# Fitting a minibinder to a hemerythrin-like domain

The binder covers a mostly helical surface of a hemerythrin-like domain-containing protein from Azospirillum, where a nonpolar patch lies among polar and charged side chains.

Target sequence: MASVTVSTTLYRDHHASVGQLVDRIESQLAAPSVASDPASLIATVRELFGIFAVHLSLEDSALYPRLLAHRDTRLRSTAARFQAEMGDLRGRFDLYRTRWPGPVAVAKDPAAFVRETRDVVAALKHRIGREDRELYDLIDRAGLASVA

Starting binder, 93 residues: EEEEEEEEEELEEIVKKFEKKIRRELKKYREKMRKKNPSNPNEVIEEVLYKIAAEIYKKNPDLSMEQLSKLVKILKKKIQEIFEEFEEEEEEQ

Structure prediction before any mutation:
Amino acid sequence: MASVTVSTTLYRDHHASVGQLVDRIESQLAAPSVASDPASLIATVRELFGIFAVHLSLEDSALYPRLLAHRDTRLRSTAARFQAEMGDLRGRFDLYRTRWPGPVAVAKDPAAFVRETRDVVAALKHRIGREDRELYDLIDRAGLASVA
Amino acid sequence: EEEEEEEEEELEEIVKKFEKKIRRELKKYREKMRKKNPSNPNEVIEEVLYKIAAEIYKKNPDLSMEQLSKLVKILKKKIQEIFEEFEEEEEEQ
């Protein structure tokens, strides 16, 4: 069945969970001792990437295919734009994970770890914000228009 | 090519290990959704997909983003197959 009903509830819940971890990471990054005592940051980042990696994969396999097949032209074009940008984000996360697989790597250059963590978390936060404002809001409006 | 085929088989074996849990979660989420929004099977499938994929990734944290994406697609297909089995059983009642 070509469903025109798309719910953002699950995906927004994922964004809320990611946001809580981002807030915690931002607090950890602000601590003066983060580079000399990074264990809590390492653990929180690992948790964040675990949740976010699965979230992105769910969007790629379930959400975006439905949006790309949607009858609403604005949804199709917006989803295509976000999907095209996902490759760069995914590559950036894979490079980050390769550079910082665990505490041994971090210990070799803690300052670089802190700097690169700040950058990748900012990119993630930026993406989630754009999805909420530009894609998910559009999905919700299309659903409300259909119901009304 | 041979390397990609072996990788896919490994990912399929991982998913296969979760079949019982997939069935249990599908039954649970179908009951919840029937009460709240009975006509939307995509929500049930996606809830189970997220939960199972998150558990798999926690146990296999060294998967690349590309490998995880492939695993999620394999898992989604398996979940859809089992969901269809459940729907067919109910219609036969």

The binder's second helix lies across target Val54 and Leu58 and reaches Tyr11 and Arg66. Its third helix passes target Asp60, Ser61 and Asp94, and the connecting loop meets target Arg97. All structures and changes in binding here are predictions, not measurements. Each round mutates the running best, initially the starting binder.

## Round 1

Per the model, Lys17Ser, Leu49Ser, Tyr50Phe and Ala54Leu together probably leave affinity unchanged. Binder Leu54 reaches target Ile51, and Phe50 trades target Leu58 for His55, but the short Ser49 only grazes Leu58. The binder also loses its salt bridge to target Asp60, while position 17 stays clear of the interface. Gains and losses may cancel, and the starting binder stays.

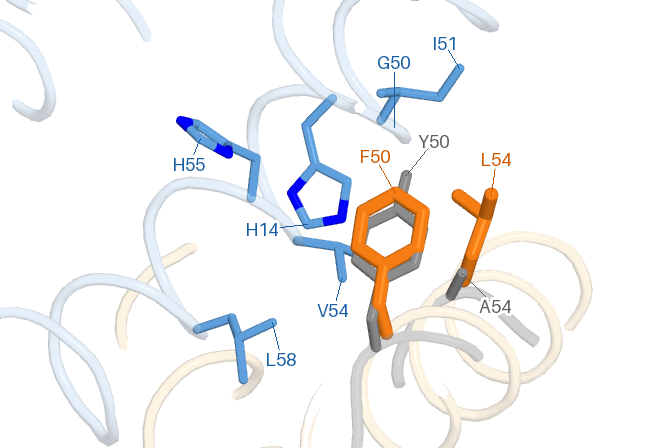
Tyr50Phe and Ala54Leu near target His14, Ile51, Val54 and Leu58, with old side chains gray, new ones orange and target residues blue. These views use one predicted model apiece and draw its polar contacts as dashes; the text counts only contacts that most of the models share.

## Round 2

In a word, the prediction for Tyr50Phe, Lys73His and Lys76His is better. Binder Phe50 keeps tyrosine's contacts with target His14, Val54 and Leu58. His73 gives up the salt bridge to target Asp60. His76 retains a hydrogen bond to the backbone of target Ser61, adds one to its side chain and rests against Ala62. That closer fit may help, though no mutation is isolated. All three carry forward.

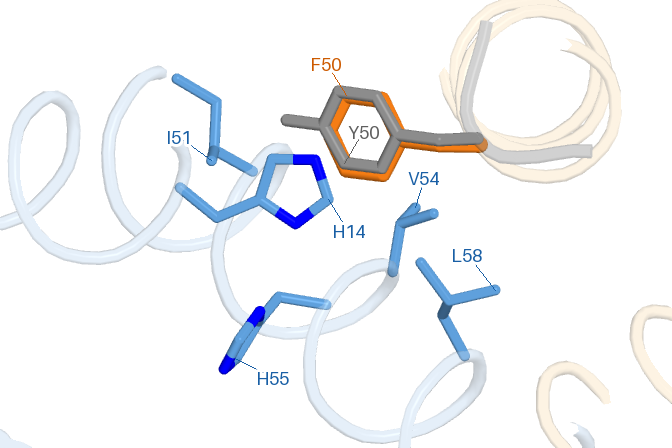
Tyr50Phe beside target His14, Val54 and Leu58.

## Round 3

Glu46Lys, Asp62Ala and Glu66Phe are predicted to bind far more loosely than the running best, and are dropped. No reliable complex emerges, so only the old contacts offer clues. Binder Glu46 hydrogen-bonds to target Tyr11 and pairs with Arg66, whereas binder positions 62 and 66 hardly meet the target. Placing lysine's positive charge beside that arginine is the likeliest cause.

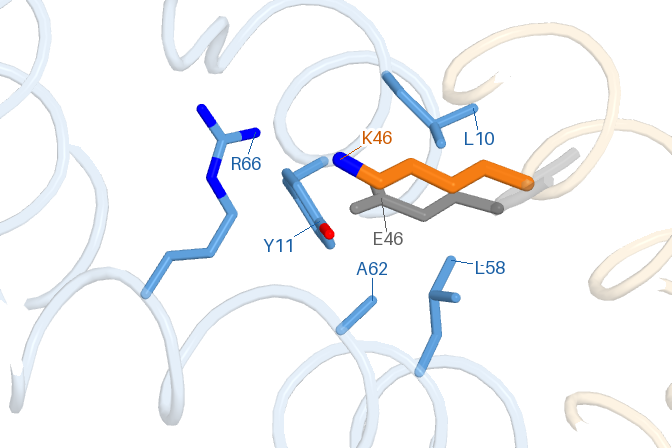
Glu46Lys with target Tyr11, Leu58, Ala62 and Arg66.

## Round 4

The model expects Glu47Leu, Ala53Lys, Ser64Glu and Leu68Ala to lower affinity sharply, and they are discarded. The binder's placement is again uncertain. Alanine would shrink binder Leu68's cover over target Ala53 and Val54, lysine would bring a charge near Val54, and Glu64 could repel target Asp94. Binder position 47, which lies against target Leu10, also changes, so the cause remains open.

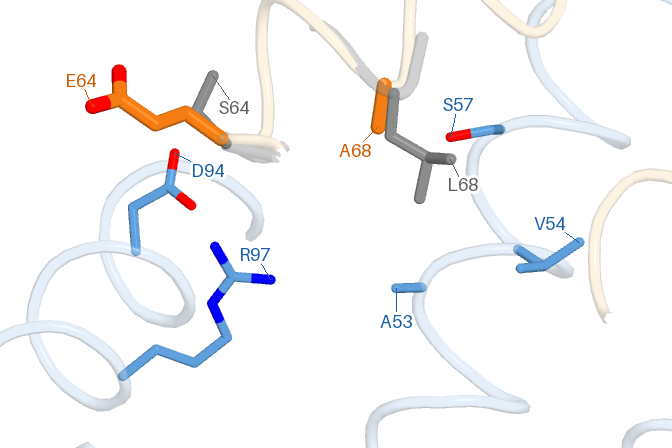
Leu68Ala and Ser64Glu, laid onto the earlier design's pose, near target Ala53, Val54, Asp94 and Arg97.

## Round 5

The computed verdict on Glu47Lys, Ser64Thr, His73Phe and Glu88Ala is neutral. Binder Lys47 leans on target Leu10 as glutamate does, suggesting that charge matters little to this contact. Thr64 and Phe73 remain marginal, and Ala88 makes no lasting contact. Binder Ser69 switches its hydrogen bond from target Asp60 to Arg90. The running best stands.

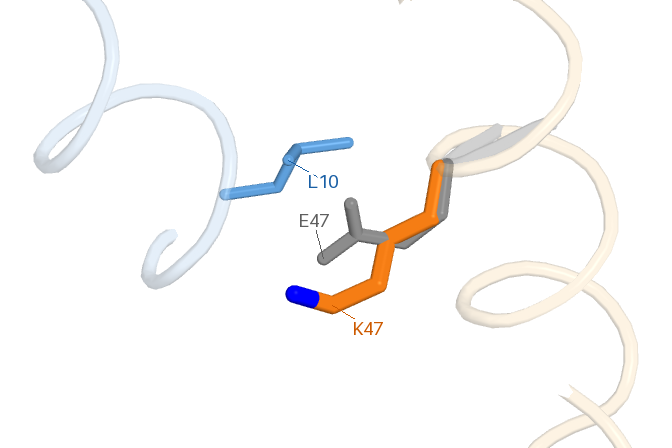
Glu47Lys beside target Leu10.

## Round 6

Glu46Ala, Glu47Asp, Ala53Met and Met65Glu give much looser predicted binding and are rejected. Binder Ala46 loses the bonds to target Tyr11 and Arg66. Glu65 pairs with target Arg97 but abandons methionine's seat against Ala53, Arg90, Phe93 and Asp94. The binder shifts, and its Phe50 leaves target Val54 and Leu58. New contacts from Asp47 to target His14 and Met53 to target Val54 apparently cannot compensate.

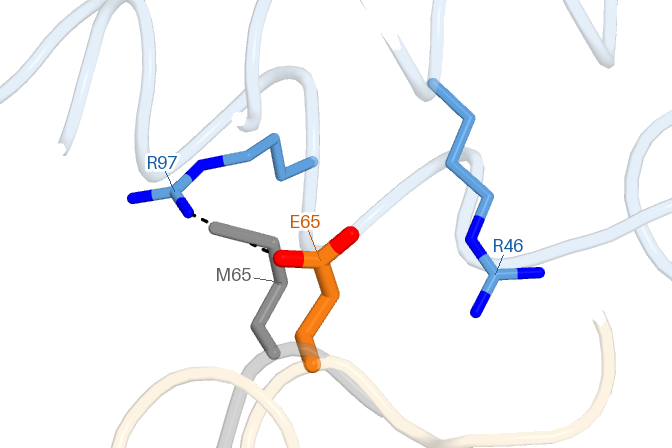
Met65Glu near target Arg46 and Arg97, with the old binder laid onto the new pose.

## Round 7

Per the model, Glu46Met, Leu49Thr and Met65Gly probably reduce affinity greatly, and none is kept. No dependable pose is found. Methionine at binder position 46 cannot form a salt bridge with target Arg66, threonine offers target Leu58 less surface, and glycine removes the side chain lying against target Phe93. Any of these could contribute.

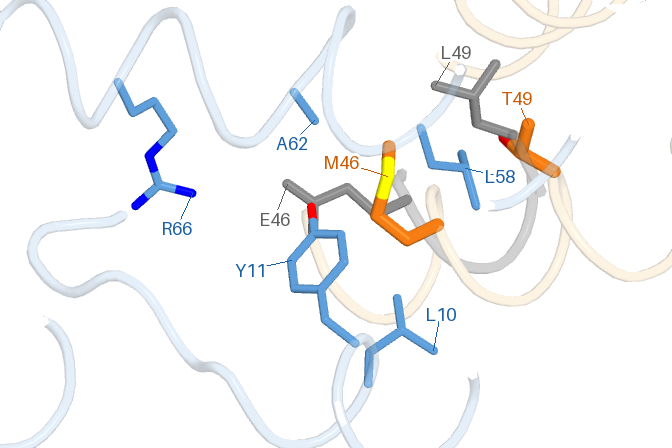
Glu46Met and Leu49Thr near target Tyr11, Leu58 and Arg66.

## Round 8

For Glu43Gln, Pro61Trp and His76Leu, the prediction is far worse. Binder Trp61 spreads over target Arg46, Phe49 and Arg97, where proline makes little contact. However, Gln43 loses its hydrogen bond to target Ser7, Leu76 leaves target Ser61 and Ala62, and binder Glu46 releases target Tyr11. The added packing seems a poor exchange for these attachments, and the running best remains.

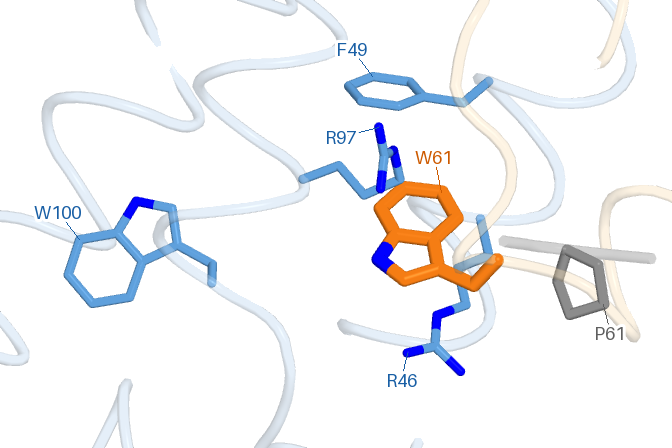
Pro61Trp with target Arg46, Phe49, Arg97 and Trp100.

## Round 9

Phe50Met, Pro61Ser and Met65Phe are expected to bind far less tightly than the running best, and are set aside. Binder Met50 exchanges target Val54 for Leu10, the backbone of Ser61 bonds to target Arg97, and Phe65 adds target Phe49 and Arg97 to methionine's partners. These contacts do not explain so large a loss, though losing the ring over Val54 may contribute.

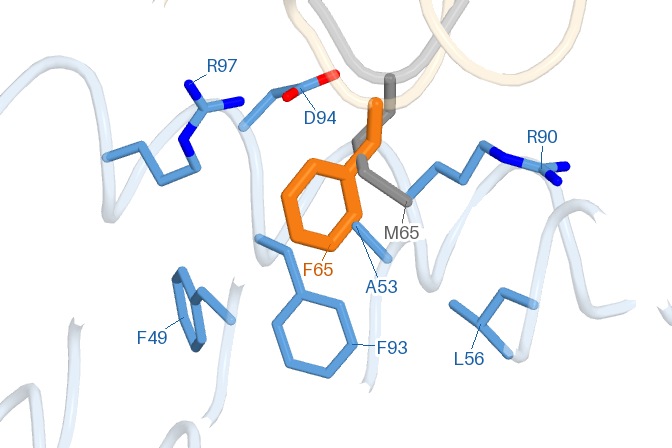
Met65Phe among target Phe49, Ala53, Arg90, Phe93, Asp94 and Arg97.

## Round 10

The model indicates that Met33Gln, Asn42Phe, Glu46Asp and Ser69Asn probably raise affinity. The shorter binder Asp46 preserves the bonds to target Tyr11 and Arg66, and Phe42 lies against Arg66 as asparagine does. Asn69, whose amide both donates and accepts hydrogen bonds, links target Ser57, Asp60 and Arg90, where serine reaches only Asp60. Binder His73 now bonds to Asp60 too, while Gln33 stays out of contact. The richer network is a plausible cause, although the credit cannot be divided. All four join the running best.

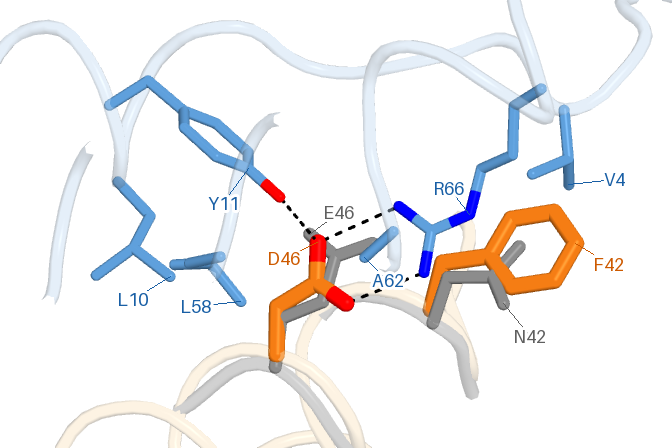
Glu46Asp and Asn42Phe near target Tyr11, Leu58 and Arg66.

## Round 11

Tyr29Glu, Arg30Met and Ser64Thr come out neutral in the prediction. Binder positions 29 and 30, on the first helix, have no persistent target contact before or after. Thr64, like serine, only brushes target Asp94 and Arg97. With little changed at the interface, the running best is retained.

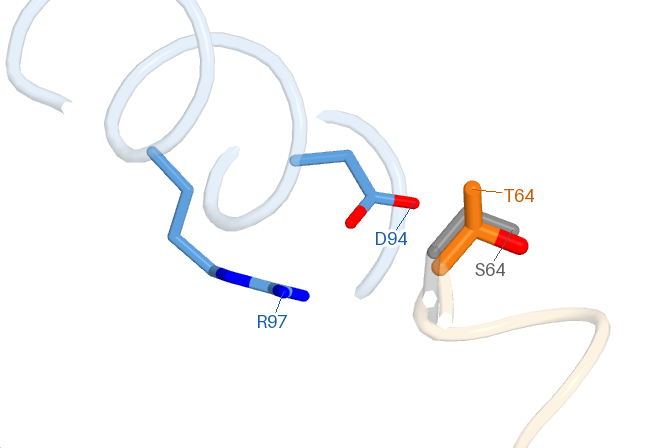
Ser64Thr near target Asp94 and Arg97.

## Round 12

In modelled binding, Ala53Gly, Ala54Leu and Asp62Phe are probably indistinguishable from the running best, and are not adopted. Binder Leu54 settles against target Gly50, Ile51 and Val54, while Gly53 and Phe62 stay peripheral. Meanwhile binder Tyr57 loses target Ala53 and its hydrogen bond to Arg97, perhaps offsetting the new packing.

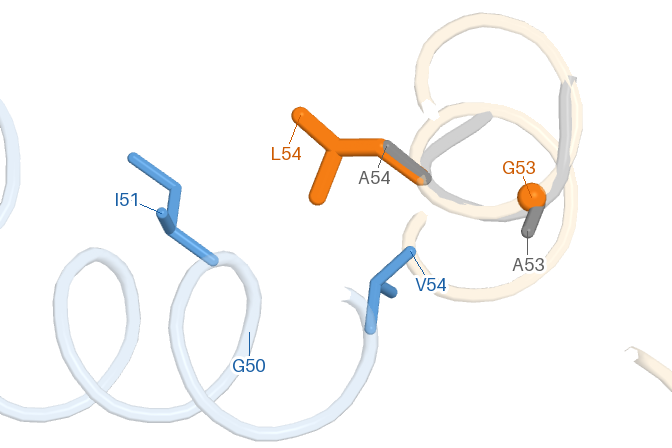
Ala54Leu and Ala53Gly beside target Gly50, Ile51 and Val54.

## Round 13

According to the model, Ala54Leu, His73Phe and His76Phe probably do not alter affinity. Binder Leu54 only skims the target this time. Both phenylalanines forfeit histidine's hydrogen bonds, to target Asp60 and Ser61 respectively, but Phe76 still covers target Ser61 and Ala62. A ring at binder position 76 may therefore matter more than its polarity. The running best keeps its histidines.

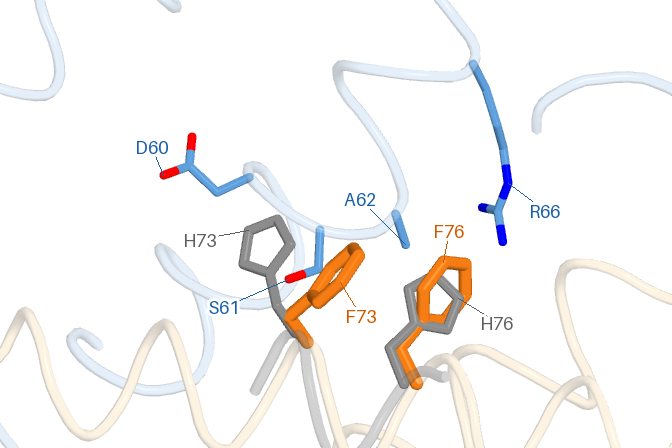
His76Phe and His73Phe near target Asp60, Ser61 and Ala62.

## Round 14

The predicted effect of Phe42Asp, Phe50Tyr and Ala54Tyr is neutral, so they are not carried forward. Binder Asp42 adds a salt bridge to target Arg66, Tyr50 keeps phenylalanine's partners, and Tyr54 covers target Gly50, Ile51 and Val54. Against this, binder Glu47 leaves target Leu10 and Tyr57 leaves target Ala53. Either ring appears to suit position 50.

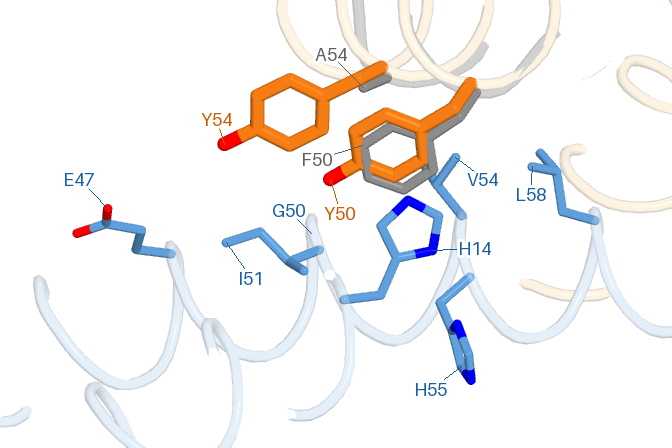
Phe50Tyr and Ala54Tyr near target His14, Gly50, Ile51, Val54 and Leu58.

## Round 15

Glu7Phe, Phe42Asn, Asn69Asp and His73Ala are expected to bind about as tightly as the running best, which stays. Binder Asp69 keeps the bond to target Ser57 and pairs with Arg90, but sits near the like charge of Asp60, so attraction and repulsion may balance. Ala73 loses its bond to target Asp60, Asn42 still meets target Arg66, and Phe7 is away from the interface.

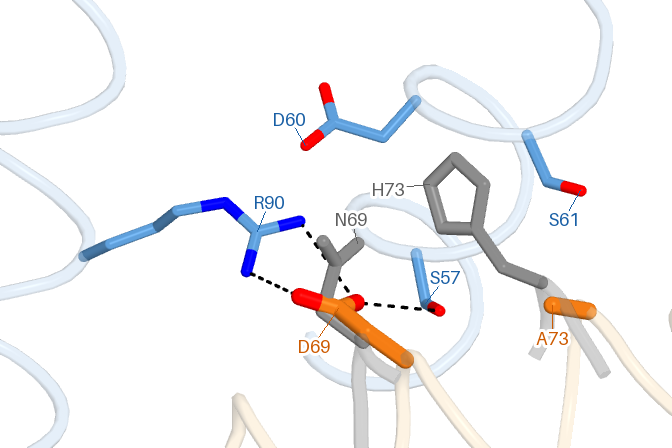
Asn69Asp and His73Ala with target Ser57, Asp60, Ser61 and Arg90.

## What the target wants

The overall best is the round 10 design, carrying Met33Gln, Asn42Phe, Glu46Asp, Tyr50Phe, Ser69Asn, Lys73His and Lys76His. It ranks far above the starting binder in the predictions, and its modelled interface is confident.

Final sequence: EEEEEEEEEELEEIVKKFEKKIRRELKKYREKQRKKNPSNPFEVIDEVLFKIAAEIYKKNPDLSMEQLNKLVHILHKKIQEIFEEFEEEEEEQ

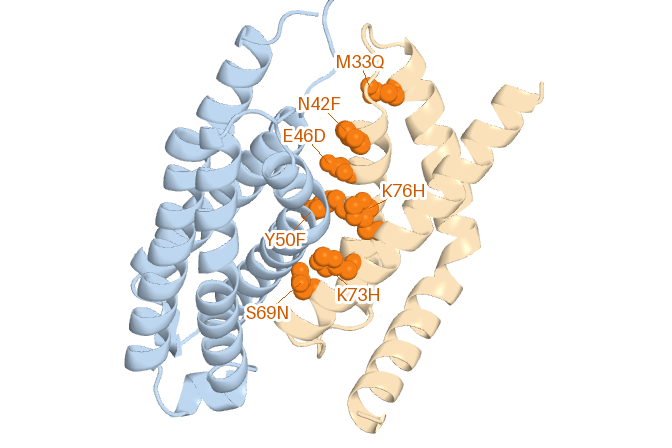
The final complex, with the target pale blue, the binder pale orange and side chains that differ from the start as orange spheres.

The predictions favor an acid at binder position 46, facing target Tyr11 and Arg66, an aromatic ring at 50 over target His14, Val54 and Leu58, and methionine at 65 against target Phe93. Binder Tyr57 and Leu68 complete the cover over target Ala53 and Val54. Around this core, the favored design places asparagine at 69 among target Ser57, Asp60 and Arg90, a ring at 76 against target Ser61 and Ala62, and Glu43 beside target Ser7.

Binder positions 42 and 73 accept varied side chains, and extra bulk at 54 brings no net predicted gain. The predictions argue against removing the acid at 46, replacing Met65 or losing the ring at 50, and more tentatively against shrinking Leu68 or replacing Pro61. Because every mutation is made alongside others, these preferences remain inferences.